The target was a membrane-anchored ubiquitin-fold protein from Pentapetalae.

Target sequence: MAAEELIEVKFRLADGTDIGPSKYSSVTTVGSLKEKIVSQWPKDKENGPKSINDLKLINAGKILENNKTLAESRSPVSEIPGGAITMLVVVRPPTADKNSEKLQDGERKKSGCSCTIL

Starting minibinder sequence: SRYMKFMEMAREAFRLLENMRRRPPEEREEYLERAEILREAAVRVLGPKSRAARMFSRMFYRRRRYVLRQLQ

Predicted complex (target, then binder):
Amino acid sequence: MAAEELIEVKFRLADGTDIGPSKYSSVTTVGSLKEKIVSQWPKDKENGPKSINDLKLINAGKILENNKTLAESRSPVSEIPGGAITMLVVVRPPTADKNSEKLQDGERKKSGCSCTIL
Amino acid sequence: SRYMKFMEMAREAFRLLENMRRRPPEEREEYLERAEILREAAVRVLGPKSRAARMFSRMFYRRRRYVLRQLQ
Repeated sequence: MAAEELIEVKFRLADGTDIGPSKYSSVTTVGSLKEKIVSQWPKDKENGPKSINDLKLINAGKILENNKTLAESRSPVSEIPGGAITMLVVVRPPTADKNSEKLQDGERKKSGCSCTIL
Repeated sequence: SRYMKFMEMAREAFRLLENMRRRPPEEREEYLERAEILREAAVRVLGPKSRAARMFSRMFYRRRRYVLRQLQ
């Protein structure tokens, strides 16, 4: 029980805010991390991931694989000893039901009162 | 700081482009997609009218074009 290394990880969201830092066992899988991110997604933010398939974790220029552990995914050359690992969270933008993309109400090349057409 | 977050995100976007070269061809589309999403996020963090954000976008697309030519 006590043999597992704890790794401090911070997740950086697309708007620049962070989740964590928190400590995780080195044998924690990337898929488990994604599940925790989905469950802990700030409720005041829109367009959160609906499942782990919607988000990717980026570290040291690599898209991390769900079946790898933290130990297998970390990059020692890019880490500061004793510091938290920062992983970037990249979520695919929502594309379904884009009435703001439609020419509804004949308003423009892009978007109406709904704002975001990115 | 906001600028430091921008720099970290921009650096990772460039690293995705570089590492794409070392990945199997079937992974290329995903690396490009995620790099673009990260570029857009970094620009938003700093502000799209910022000179640094605009310069980053130009540098990113120049680098993307270069890397894609090397993979042909």

Every structure and every change in binding described here was predicted by computation, and none was measured.

The first step put isoleucine in place of Glu40 and leucine in place of Arg44, both in helix 2 of the binder. Predicted affinity fell sharply. Neither original residue had a steady contact with the target, yet the variant could not be placed on it reliably, so the contacts did not explain the loss. The starting design remained the parent, the best design so far and the one in which further mutations were made.

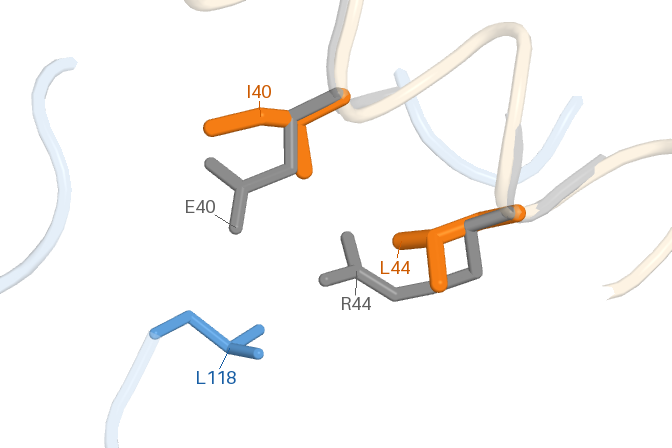
Isoleucine in place of Glu40 and leucine in place of Arg44, with old side chains in gray, new ones in orange and the target's Leu118 in blue. Each close-up shows one of several predicted models, with close polar atoms joined by dashes; the text follows the consensus of the predictions, so the two can differ.

Step 2 tried tyrosine in place of Glu8 and leucine in place of Glu12, in the binder's helix 1. The pair was strongly disfavored by the calculation. Glu8 had formed a salt bridge with target Arg12, while Glu12 had hydrogen-bonded to the target backbone at Ala60 and Gly61 and rested against Ala60 and Leu88. The variant had no dependable binding mode. Losing those polar contacts may have mattered, but the two mutations could not be judged separately.

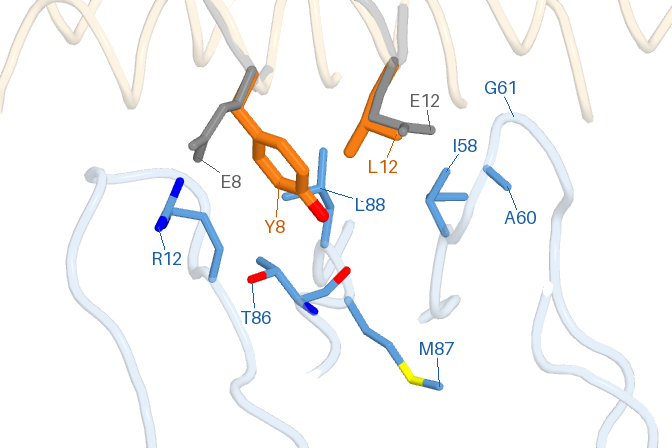
Tyrosine in place of Glu8 and leucine in place of Glu12, with target Arg12, Ala60, Gly61 and Leu88.

With isoleucine in place of Leu38, in helix 2, computed binding went down steeply in step 3. The leucine had lain against Leu88 on a target strand, and the mutant complex could not be modelled with confidence. Isoleucine is the same size but branches closer to the backbone, a shape that perhaps fitted poorly among the neighbors it had in this parent.

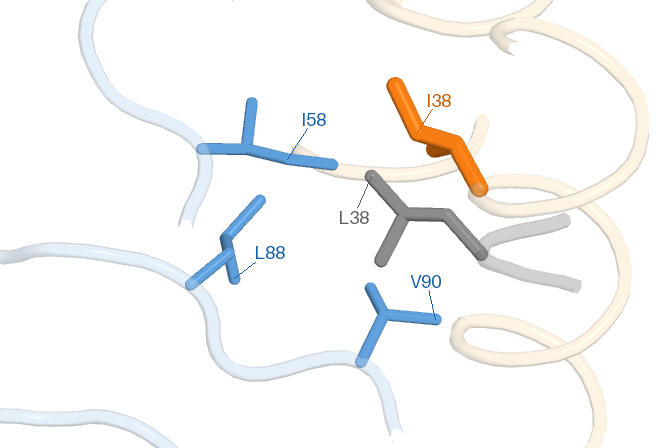
Isoleucine in place of Leu38, with target Ile58, Leu88 and Val90.

Step 4, tyrosine in place of Arg44, was predicted to be highly deleterious. As in the first step, changing a binder residue with no persistent target contact left the complex poorly defined. Both variants lacked this arginine, which hinted at an indirect role for it, though the contacts revealed none.

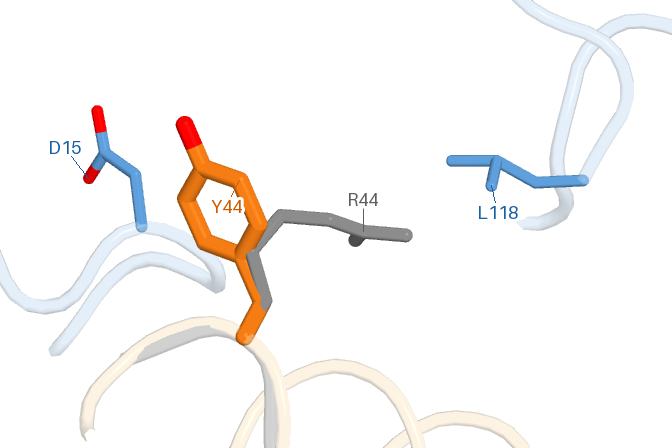
Tyrosine in place of Arg44, with target Asp15 and Leu118.

Step 5 combined leucine in place of Glu12 with tyrosine in place of Val45, and the modelled interaction got much weaker. In the parent, Val45 of helix 2 had touched target Asp15. No reliable arrangement emerged for the variant. A leucine side chain cannot make the glutamate's hydrogen bonds to the target's Ala60–Gly61 loop, but both times it had arrived with a bulky tyrosine, which could equally have been responsible.

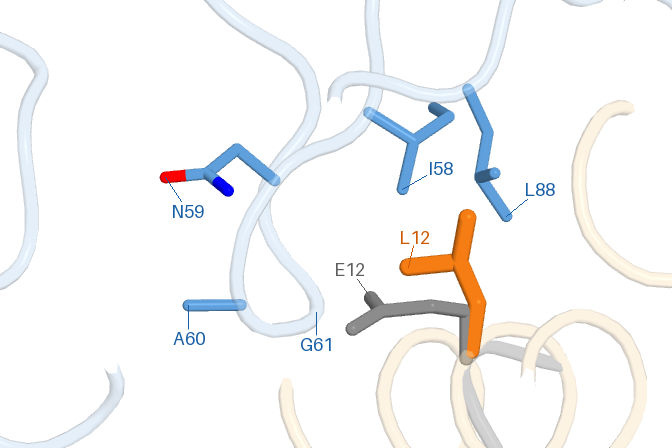
Leucine in place of Glu12, with target Ile58, Ala60, Gly61 and Leu88.

In step 6 the binder received glutamate in place of Met9, in helix 1. Predicted affinity fell a long way. The methionine had packed against target Ala14 and Leu88, and without it the binder's position became uncertain. A likely reason was the cost of burying a charged carboxylate against two nonpolar side chains.

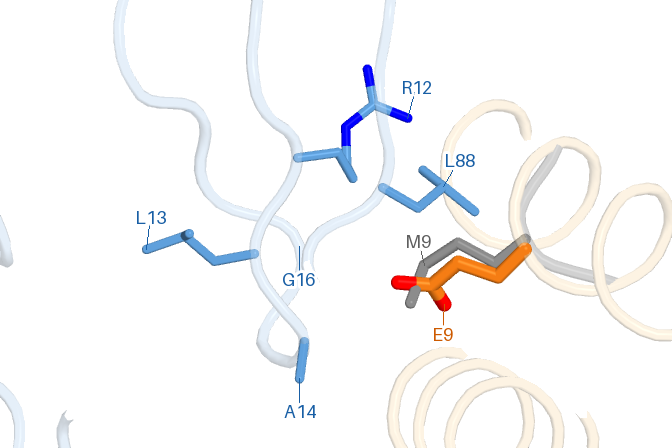
Glutamate in place of Met9, with target Arg12, Ala14 and Leu88.

Step 7 put isoleucine in place of Arg34, in helix 2, and computed binding went up. The arginine had packed against target Lys56, Ile63 and Val90 and hydrogen-bonded to the Val90 backbone, but it had also held a positive charge near target Lys56 and Arg92. Isoleucine gave up the hydrogen bond, kept the packing and reached target Ile58, while binder Leu38 gained contact with Val90. Relief of repulsion and a better match to this hydrophobic patch probably both helped. This design became the parent.

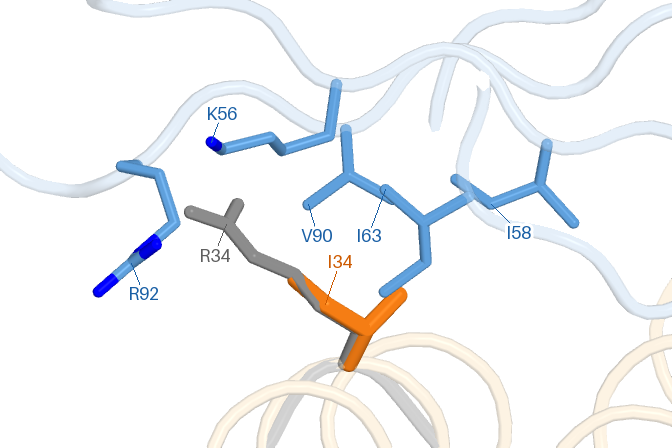
Isoleucine in place of Arg34, with target Lys56, Ile58, Ile63, Val90 and Arg92.

Aspartate in place of Glu8 and alanine in place of Glu12, made together in step 8, were predicted to be neutral. The shorter acid preserved the salt bridge to target Arg12. Alanine lost the hydrogen bonds to the target loop and only grazed Gly61 and Leu88. Elsewhere, binder Leu16 picked up target Ile63 and binder Met9 left target Leu88. The Glu12 hydrogen bonds thus seemed dispensable in this setting, but the pair was not kept.

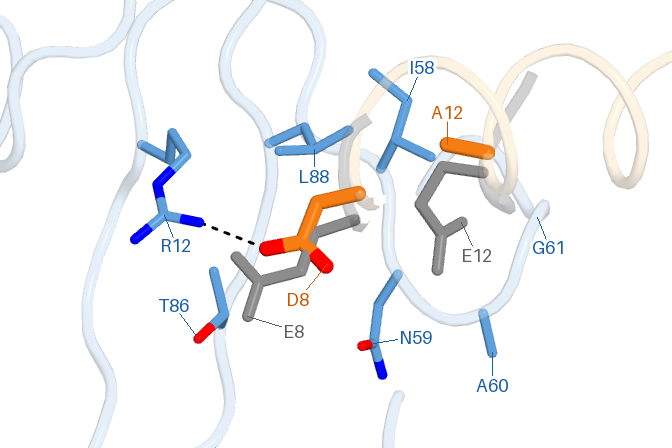
Aspartate in place of Glu8 and alanine in place of Glu12, with target Arg12, Ala60, Gly61 and Leu88.

Step 9 introduced asparagine in place of Arg64 and arginine in place of Leu68, in the binder's helix 3. Computed binding stayed about level. Neither position engaged the target steadily before or after, and a new contact between binder Ile34 and target Arg92 brought no evident benefit.

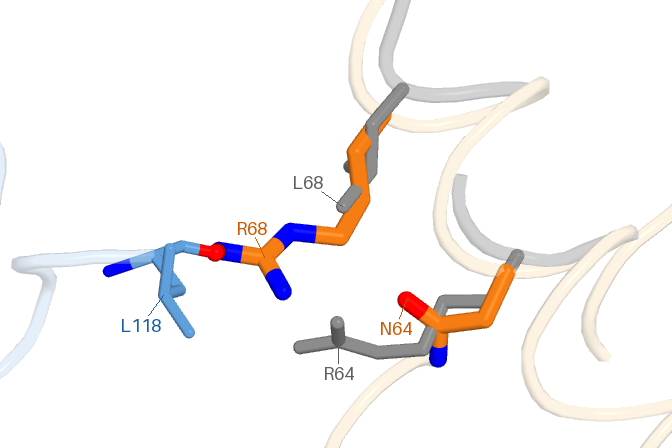
Asparagine in place of Arg64 and arginine in place of Leu68, with target Leu118.

In step 10, arginine in place of Pro48 left predicted affinity essentially unchanged. This binder loop position made no lasting contact with the target as either residue, so the added charge had no obvious partner.

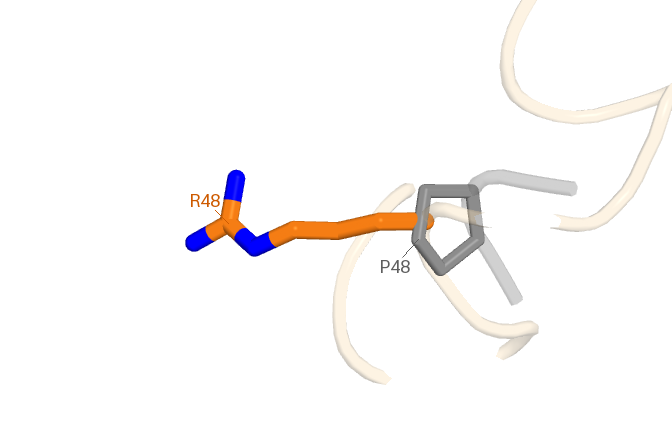
Arginine in place of Pro48, with no target residue near enough to be shown.

Step 11 placed tryptophan in place of Lys5, in helix 1, and the modelled interaction got weaker. Lysine had lain against target Arg12 and Gly16, with a hydrogen bond to the Gly16 backbone. Tryptophan spread further, onto target Leu13, Ala14 and Leu88, and bonded to the Ala14 backbone instead. However, binder Met9 lost both Ala14 and Leu88, and binder Glu12 stopped packing against target Ala60. The large ring appeared to gain its contacts at its neighbors' expense.

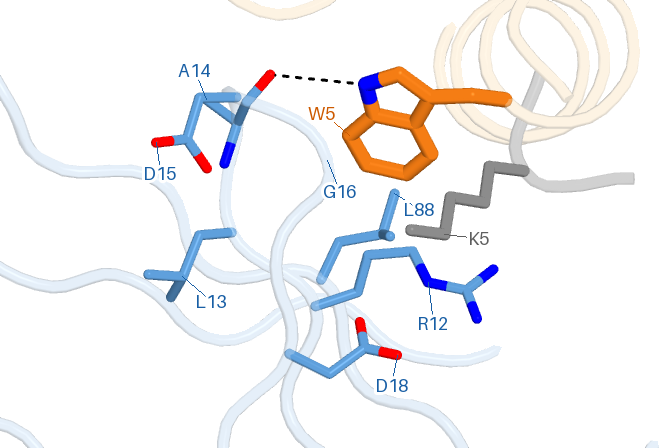
Tryptophan in place of Lys5, with target Arg12, Leu13, Ala14, Gly16 and Leu88.

The calculation was indifferent to the mutation in step 12, arginine in place of Glu40. Neither side chain held a steady target contact from this spot on helix 2, which may be why even a reversal of charge was tolerated.

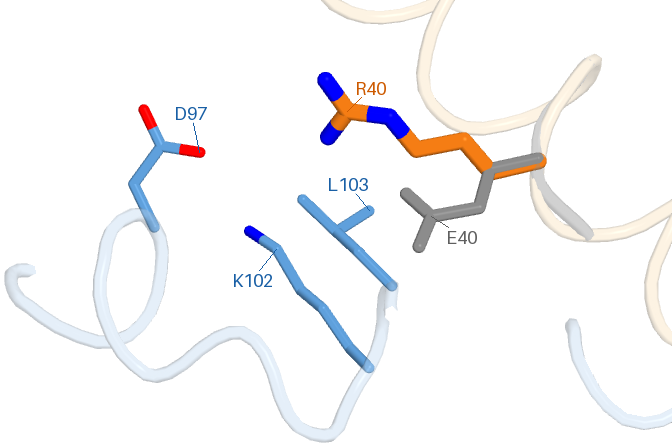
Arginine in place of Glu40, with target Asp97, Lys102 and Leu103.

Step 13 paired leucine in place of Phe14, in helix 1, with arginine in place of Pro48. The modelled interaction was about as strong as before. Both binder positions stayed out of regular contact with the target, and the design from step 7 was still the parent.

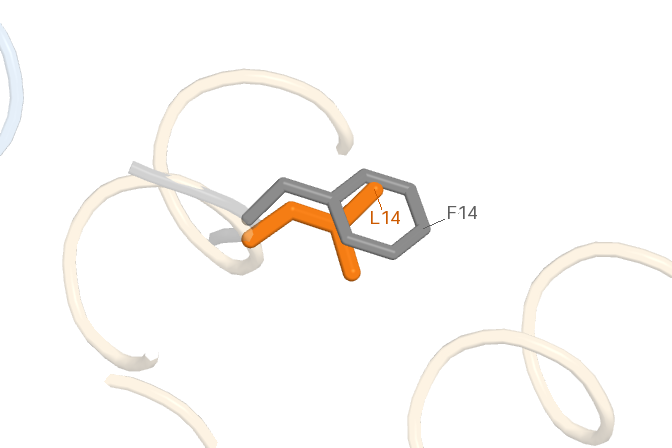
Leucine in place of Phe14, with no target residue close enough to draw.

Histidine in place of Lys5 and proline in place of Glu30 came in step 14 and were jointly predicted to be neutral. Histidine retained the lysine's contacts and added a hydrogen bond to the backbone of target Ala14. In helix 2, proline gave up salt bridges to target Lys56 and Arg92 and merely brushed Ile63. Binder Met9 and Ala41 also lost target Leu88 and Ala14, respectively. A gain may have offset a loss, or neither mutation may have mattered much.

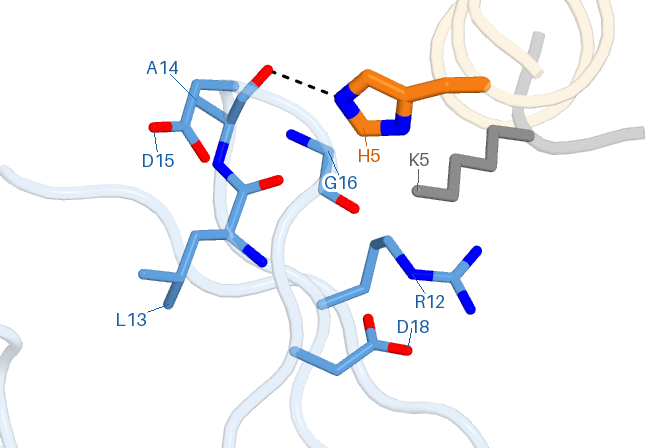
Histidine in place of Lys5, with target Arg12, Ala14 and Gly16.

Step 15 used aspartate in place of Lys5 and valine in place of Tyr31. Computed binding went far down. Aspartate formed a salt bridge with target Arg12 but lost the lysine's packing and hydrogen bond. Tyr31, in helix 2, had both leaned on target Ile63 and bonded to its backbone, whereas valine hardly reached it. Binder Met9 also came away from target Leu88. The new charge pair apparently could not make up for shortening both side chains.

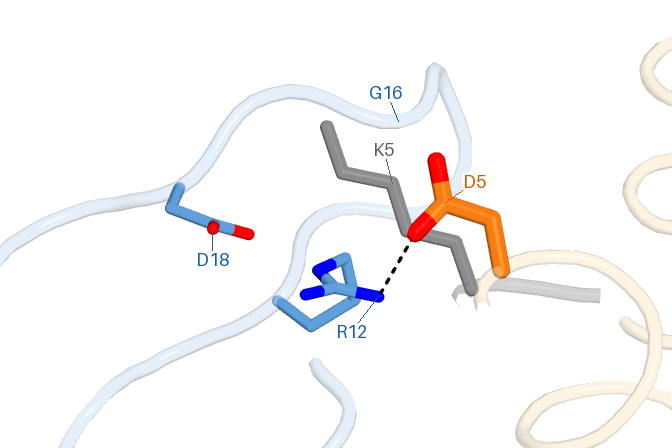
Aspartate in place of Lys5, with target Arg12, Gly16 and Asp18.

Glutamine in place of Glu30 with isoleucine in place of Ala41, step 16, was disfavored by the calculation. Glutamine stayed against target Ile63 but traded the salt bridges for a hydrogen bond to target Lys56. Isoleucine touched target Ala14 as alanine had, and binder Met9 lost target Leu88. Since the same salt bridges and Met9 contact had gone in step 14 without net cost, extra bulk at position 41 may have contributed.

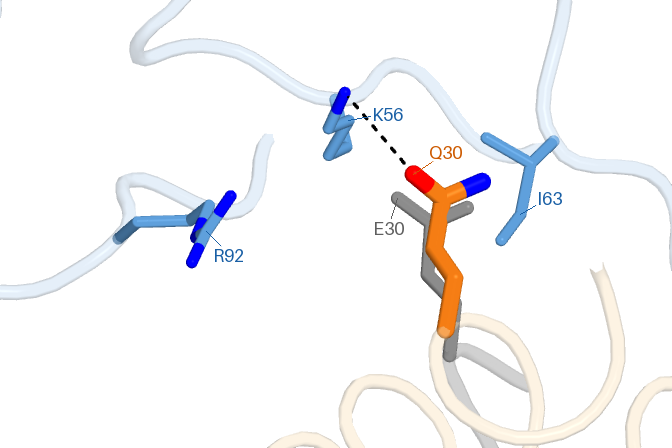
Glutamine in place of Glu30, with target Lys56, Ile63 and Arg92.

Step 17 put tyrosine in place of Arg65, and predicted affinity held roughly steady. Like the other positions tried in the binder's helix 3, this one had no consistent target contact with either side chain.

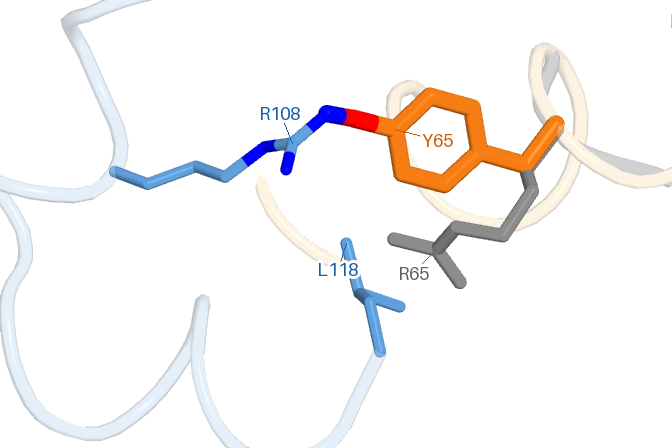
Tyrosine in place of Arg65, with target Arg108 and Leu118.

Serine in place of Glu12 and isoleucine in place of Leu38, combined in step 18, were predicted to be beneficial. Serine kept contact with target Leu88 but let go of the Ala60–Gly61 loop, and isoleucine sat on target Leu88 and Val90 as leucine had. Binder Met9 exchanged target Ala14 for Arg12, and binder Arg15 lost target Gly61. The same isoleucine had been strongly disfavored in step 3, so its effect seemed to depend on having Ile34, Ser12 or both. The contacts did not clearly explain the gain, and neither mutation could be credited alone. Both were carried into the new parent.

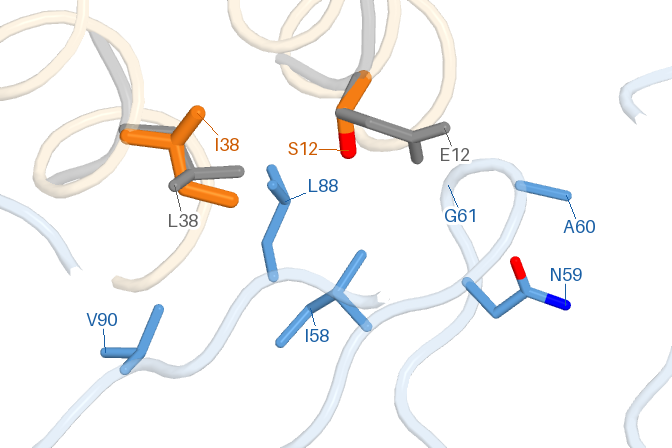
Serine in place of Glu12 and isoleucine in place of Leu38, with target Ile58, Ala60, Gly61, Leu88 and Val90.

Step 19 tried glutamine in place of Lys5 and tyrosine in place of Glu30. Predicted affinity fell steeply. Glutamine kept the hydrogen bond to target Gly16 but not the lysine's packing, and tyrosine lay against target Lys56 and Ile63 without the glutamate's salt bridges. The binder shifted: its Leu16 gained target Ile63, but its Tyr31 lost the hydrogen bond to that residue and its Glu33 lost a salt bridge to target Arg92. The cost may therefore have spread beyond the mutated sites, and the parent was retained.

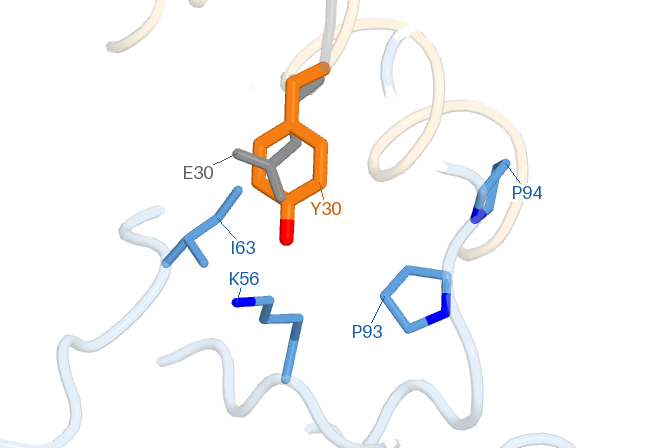
Tyrosine in place of Glu30, with target Lys56, Ile63, Pro93 and Pro94.

The best design was the one from step 18, with serine in place of Glu12, isoleucine in place of Arg34 and isoleucine in place of Leu38. The calculation favored it strongly over the start, and its interface was modelled with confidence.

Final sequence: SRYMKFMEMARSAFRLLENMRRRPPEEREEYLEIAEIIREAAVRVLGPKSRAARMFSRMFYRRRRYVLRQLQ

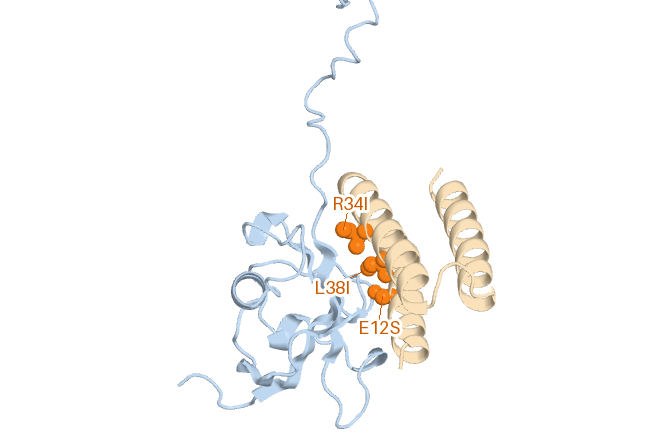
The final complex, with the target in pale blue, the binder in pale orange and the side chains that differ from the start as orange spheres.

Overall, the predictions favored a binder whose helices 1 and 2 covered the target's Ile58, Ile63, Leu88 and Val90 with nonpolar side chains: Met9, Leu16, Ile34, Ile37 and Ile38, the last alongside Ile34 and a small serine at position 12. Around this patch, the favored design set acids against the target's basic residues, with binder Glu8 facing Arg12, Glu30 facing Lys56 and Arg92, and Glu33 facing Arg92, although Glu30 was replaceable in one pairing. Binder Lys5, Asn19 and Tyr31 supplied hydrogen bonds to the backbone of target loops, and position 5 seemed to suit a side chain that both packed and bonded without crowding Met9. The mutations tried in helix 3 and at Pro48 offered no computed gain. The predictions argued against positive charge at binder position 34, an acid at 9 and tryptophan at 5, and, less certainly, against leucine at 12, a short side chain at 31 or a hydrophobic replacement for Arg44.